# A nanobody against an HPr-rel-A system PqqD family protein

The target was an HPr-rel-A system PqqD family protein from unclassified Ignavibacteria, possibly a single domain of it.

Target sequence: MTNYHLQENLAVSDSGFLFHASTGETFTVNETGKTIIKLLQQKKEKDEIFSQLVNEFDIEAGLLEKDYEDFINQLKNFSLIEVK

Starting nanobody, numbered sequentially along the chain: QVQLVESGGGLVQAGGSLRLSCAASGRTDSIYAMGWFRQAPGKEREFVAAIVSSFDLSYYADSVKGRFTISRDNAKNTVYLQMNSLKPEDTAVYYCAAGDREDRPLYGEDALEYWGQGTQVTVSS

Computed backbone of the complex, before any changes:
Amino acid sequence: MTNYHLQENLAVSDSGFLFHASTGETFTVNETGKTIIKLLQQKKEKDEIFSQLVNEFDIEAGLLEKDYEDFINQLKNFSLIEVK
Amino acid sequence: QVQLVESGGGLVQAGGSLRLSCAASGRTDSIYAMGWFRQAPGKEREFVAAIVSSFDLSYYADSVKGRFTISRDNAKNTVYLQMNSLKPEDTAVYYCAAGDREDRPLYGEDALEYWGQGTQVTVSS
């Protein structure tokens, strides 16, 4: 499984607001996106993240793979995450 | 194949608010990103805000952070731009744009191949 590591200077608010302190850049995400970010901050692996998303948000696991990888790619584009 | 129709533009006093809408029609099931650009007279078109389908990740230009909010309604293939605390320098034609390329940065014009006709926003002092 591919492991993704969030930059340690990324702050996440309860409202889904993301702040990258080193660049000053800000973003927003929906509730599912917020949960993904928090789980990545807790160093959870993809399998655990998917299991929790399916249970919490009643998301089809097969559809989640594409959306998750697209989300990760955007985080990479903003230098918020790296692949280990 | 994708048509974008903006609405909600108009004249507003400085400090006021407007909400722009962009409705997408046609082959909308492939749309990954939608966003707003603006062009003031005599200036280059500039990025305002964009949102992608993956968990509604949204990004904002520095000039609008904290004042503008982009959102979408998945059921209607519609994106909104809530503009608060408007300033005269926000006066511009606002364009909605959309693209189906998920491998491109969401703030780049080259990721967005469909464009609306634009809606005028005028902020008076």

All structures and binding outcomes described here were computed, and none was measured.

## CDR2 and the target's helices

The first mutant, S54R+F55L, altered two neighbours in the binder's CDR2. S54 had rested against target D67 and F71, while F55 had made a backbone hydrogen bond with target N30 and filled a pocket lined by T32, G33, I36, L64, D67, Y68 and F71. Introducing the pair sharply lowered predicted affinity. No reliable pose emerged, but crowding by arginine or an underfilled pocket could have been responsible.

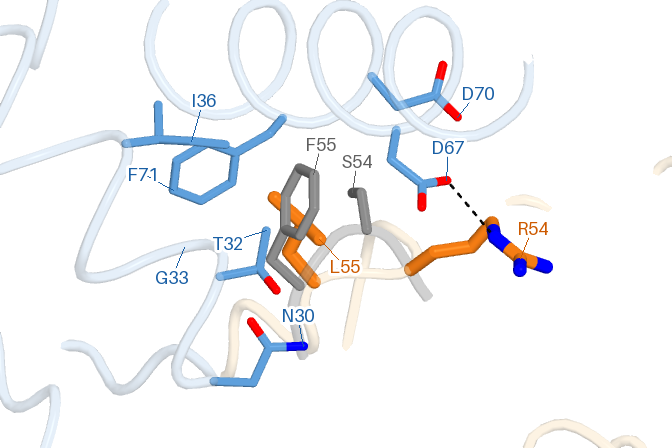
F55L and S54R near target N30, I36, D67 and F71, with old side chains gray, new ones orange and target residues blue. The close-ups each come from a single predicted structure, whose polar contacts are dashed; a bond that most other predictions lack is treated as absent in the text.

F55N+E102W replaced the same ring along with CDR3's E102, which had formed a salt bridge with target K66 beside the like-charged D70. With both in place, modelled binding fell steeply. The pose was uncertain, although polar asparagine seemed ill suited to a largely hydrophobic pocket.

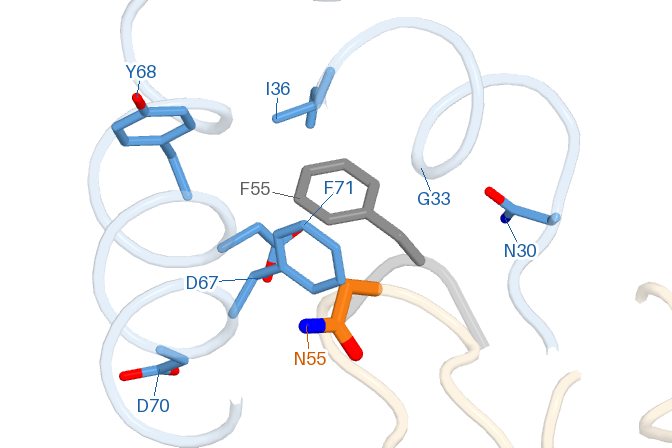
F55N, overlaid on the earlier pose, among target N30, I36, Y68 and F71.

D56Y+L106W enlarged binder residues that had touched target N30 and F78, respectively. The resulting interface was predicted to be far less stable, so the starting design was retained. Without a dependable pose, excess bulk remained only a possible cause.

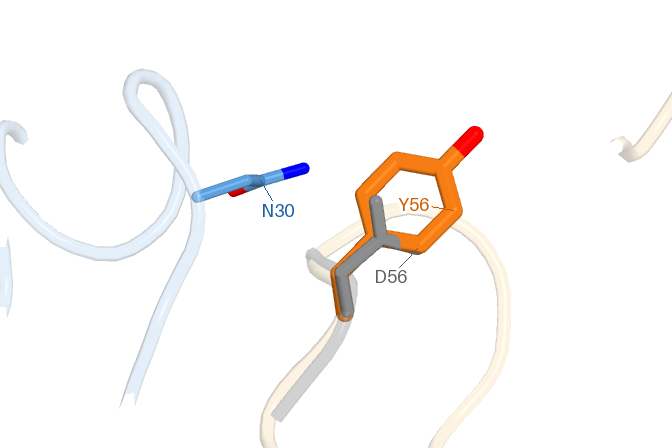
D56Y beside target N30.

## The aromatic patch and the adjoining strand

L57F+L106I changed two binder leucines, the first lying against target F27, V29, F71 and Q74, the second against F78. Introducing these mutations raised predicted affinity, and the mutant became the best design so far. F57 kept the old contacts and also reached target L75 and F78, while I106 stayed on F78. The broader ring probably covered this hydrophobic patch more fully, though neither mutation was tested alone.

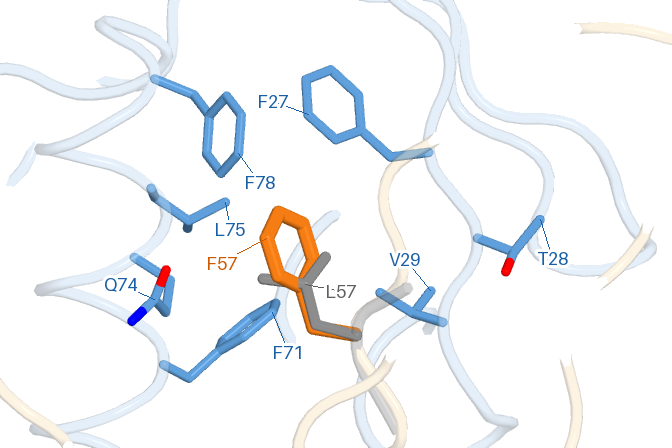
L57F among target F27, V29, F71, L75 and F78.

S58T+Y59K lay along a target strand. Binder S58 had hydrogen-bonded to target T28 through both backbone and side chain, and Y59 had bonded to target E25 while leaning on F27 and F78. With the pair in place, computed binding fell. T58 kept only the backbone bond, and K59 touched target F27 and bonded to the T26 backbone but lost E25 and F78. Lysine probably could not replace a broad ring with a polar tip.

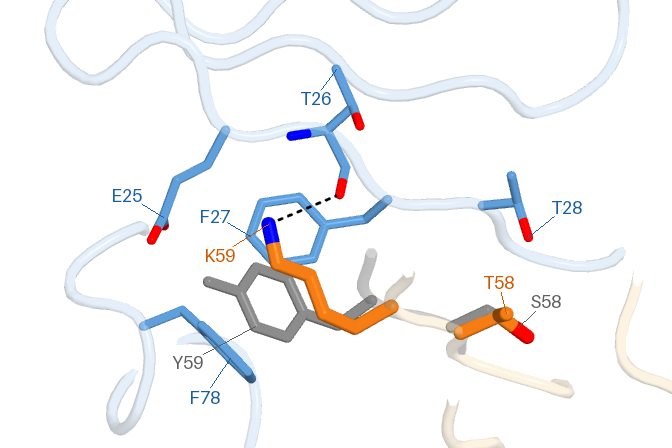
Y59K and S58T beside target E25, F27, T28 and F78.

S54A+F57M altered the serine against target D67 and F71 and the newly acquired ring on the aromatic patch. The modelled interface was plausibly less stable afterwards. A54 added a contact with target D70, and M57 kept the ring's partners except Q74. Flexible methionine may have fitted less snugly, or the serine hydroxyl may have mattered.

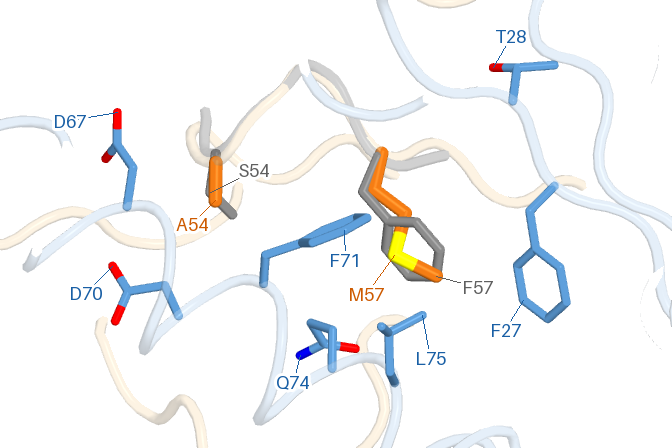
F57M and S54A near target F27, D67, D70, F71 and Q74.

## The pocket around binder position 55

F55L+E102I replaced the binder's pocket ring and its salt bridge to target K66. Introducing them greatly lowered predicted affinity. L55 preserved the backbone bond with target N30 but no longer reached I36, L64 or Y68, and I102 only grazed the surface. Leucine appeared too small to fill the pocket, although the second mutation may have shared the cost.

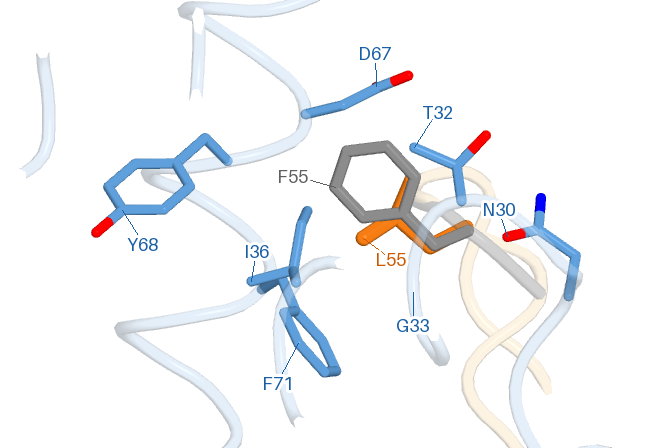
F55L among target N30, I36, Y68 and F71.

F55E+F57Y put a carboxylate in place of the pocket ring and added a hydroxyl to the ring on the aromatic patch. With these in place, expected binding dropped sharply. No trustworthy pose was found, but burying either polar group would probably have carried a desolvation penalty.

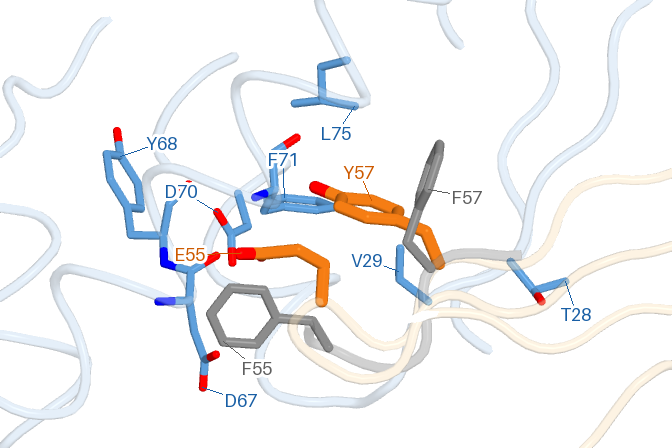
F55E and F57Y, overlaid on the earlier pose, near target V29, D67, Y68, F71 and L75.

F55I+P105T combined another pocket substitution with loss of the CDR3 proline that had rested on target N77. The interface was predicted to be much less stable, and its geometry was unclear. Branched isoleucine may have lacked the ring's reach, while threonine may have loosened the loop.

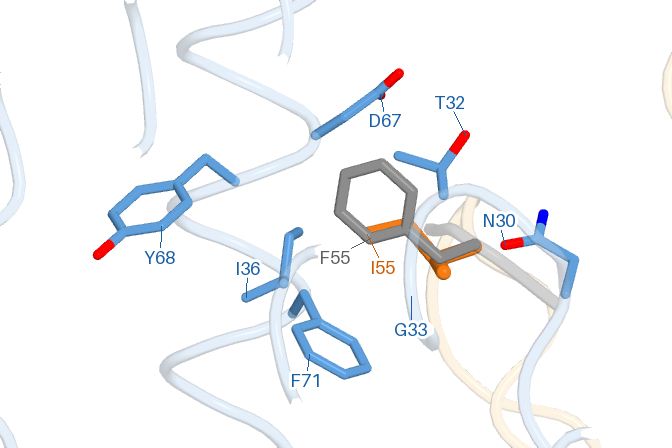
F55I near target G33, I36, Y68 and F71.

## The strand edge and the CDR3 contacts

S58N+Y59I changed the binder serine bonded to target T28 and the tyrosine spanning target E25, F27 and F78. Introducing both lowered computed affinity substantially. There was no credible pose to inspect, though isoleucine could not have supplied tyrosine's side-chain hydrogen bond.

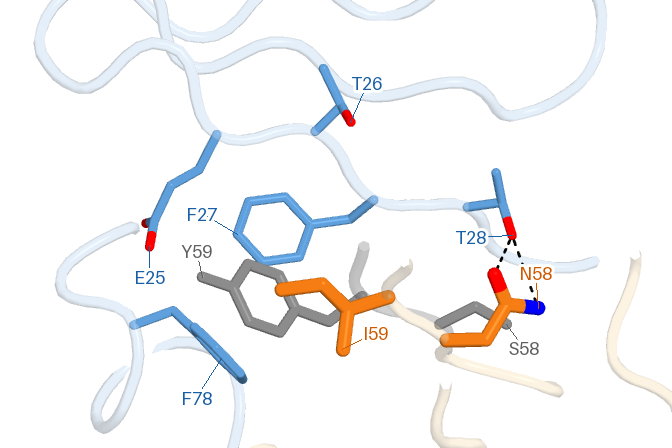
Y59I and S58N beside target E25, F27, T28 and F78.

S54K+P105Q lengthened the binder residue touching target D67 and F71 and the one touching N77. With the pair in place, predicted binding declined. K54 left target F71 but bonded through its backbone to N30, and Q105 bonded to the target's N77 backbone. Binder F55 meanwhile lost target L64 and Y68, suggesting that new hydrogen bonds did not compensate for poorer seating in the pocket.

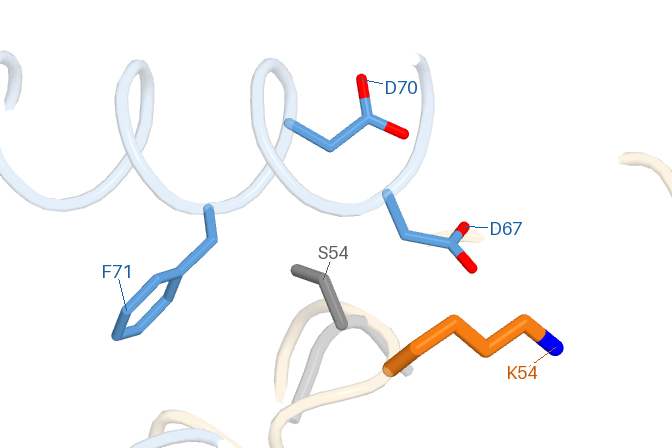
S54K beside target D67, D70 and F71.

S58I+P105R removed the binder hydroxyl bonded to target T28 and the proline against target N77. The computed interface was plausibly less stable. I58 retained its backbone bond, but R105 found no lasting partner. Binder S54 lost target F71 and binder F55 lost target L64, hinting that CDR2 had shifted.

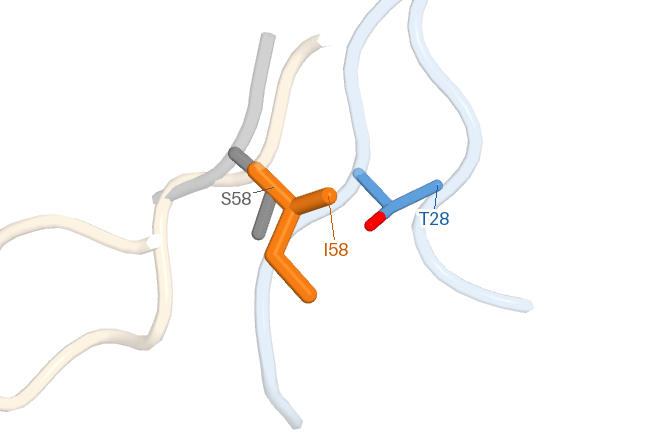
S58I beside target T28.

S58A+E102S removed that same hydroxyl and the binder carboxylate lying near target K66 and D70. Introducing these smaller residues raised predicted affinity, and both were carried into the best design so far. A58 kept the backbone bond with target T28. S102 gave up the salt bridge but hydrogen-bonded to target D70 and, through its backbone, to Q74. Relief of charge repulsion was a likely benefit, although the two mutations' contributions could not be separated.

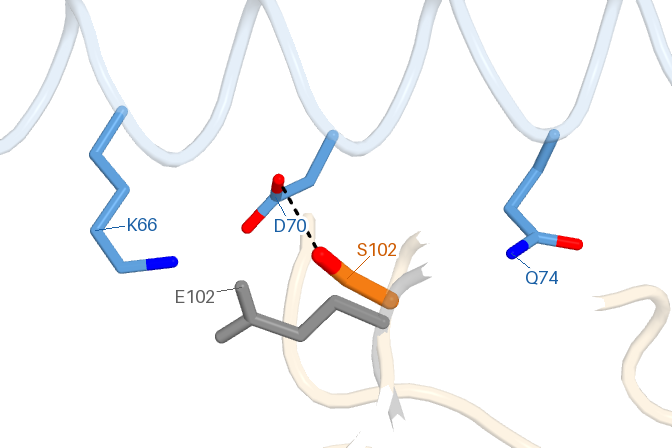
E102S near target K66, D70 and Q74.

A58I+P105R then replaced the new alanine paired with target T28 and the proline on target N77. With these in place, modelled binding fell far below that of the best design so far. I58 held the backbone bond, R105 merely brushed the target, and binder S54 and F55 again lost target F71 and L64, respectively. The recurrence suggested that this pair disturbed the seating of CDR2.

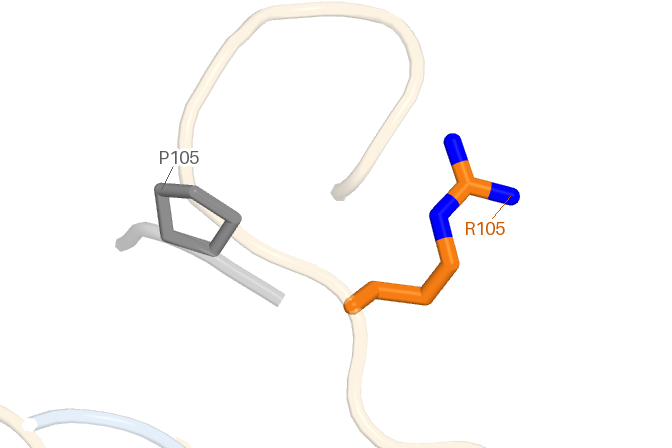
P105R, with the earlier binder overlaid on the new pose and no target residue near enough to draw.

## CDR2 and the neighbouring framework

S54A+D110V changed the serine against target D67 and F71 and a CDR3 aspartate that had no persistent target contact. The interface was predicted to be less stable. A54 again added target D70, while the binder's framework residue Y60 lost its contacts with target T26 and T28. The local contacts did not explain that distant loss.

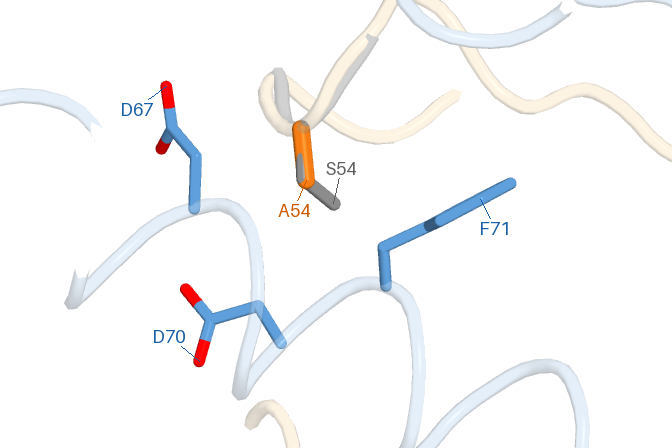
S54A beside target D67, D70 and F71.

Y59L+S102M removed the binder hydroxyls bonded to target E25 and D70, respectively. Introducing the pair greatly reduced expected affinity. L59 still touched target F27 and F78 but not E25, while M102 lay against target D70 without bonding to it and moved its backbone bond from Q74 to N77. Binder Y60 also lost strand contacts. Hydrophobic contact alone seemed a poor substitute for these polar interactions.

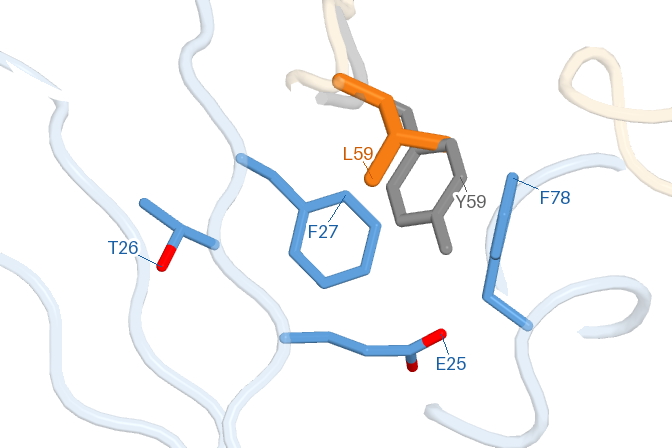
Y59L near target E25, T26, F27 and F78.

D56G+F57M removed the binder side chain touching target N30 and replaced the ring on the aromatic patch. With both in place, predicted binding fell steeply. G56 made only glancing contact, M57 missed target L75, and binder Y60 lost its hydrogen bond to target T28. Added flexibility and thinner packing may both have contributed.

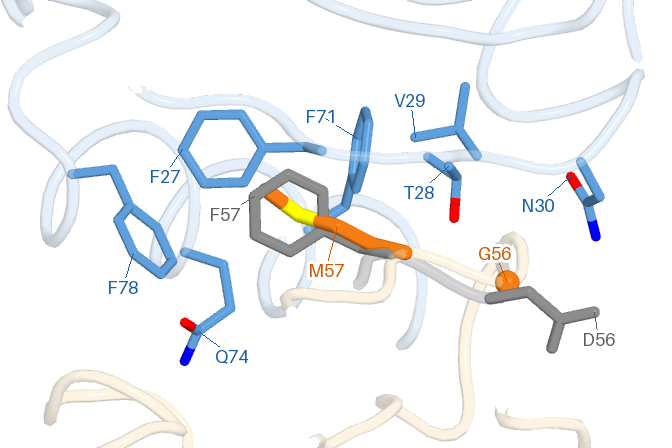
F57M and D56G near target F27, N30, F71 and F78.

## The interface as a whole

The best design overall carried L57F+S58A+E102S+L106I. It was predicted to bind far better than the starting nanobody, and its interface was modelled with confidence.

Final sequence: QVQLVESGGGLVQAGGSLRLSCAASGRTDSIYAMGWFRQAPGKEREFVAAIVSSFDFAYYADSVKGRFTISRDNAKNTVYLQMNSLKPEDTAVYYCAAGDRSDRPIYGEDALEYWGQGTQVTVSS

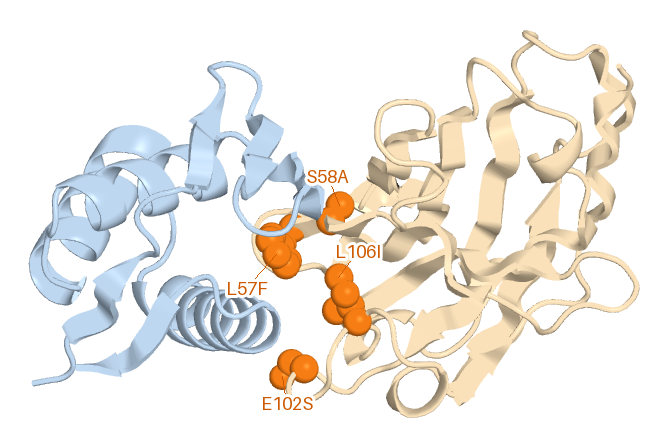
The final complex, with the target pale blue, the binder pale orange and side chains that differ from the start shown as orange spheres.

Because mutations came in pairs, the preferences of individual positions remained inferences. The predictions favoured an interface carried by three CDR2 aromatics: F55 in the pocket, F57 on the hydrophobic patch, and Y59 linking that patch to target E25. Around them they favoured serine at binder position 54, aspartate at 56, and a small residue at 58, whose backbone paired with the target strand. In CDR3 they favoured a small, neutral hydrogen-bonding residue at 102, proline at 105 and an aliphatic side chain at 106. They disfavoured mutants that replaced any of the three aromatics, even with other hydrophobic residues, or added bulk at 54, 58 or 105.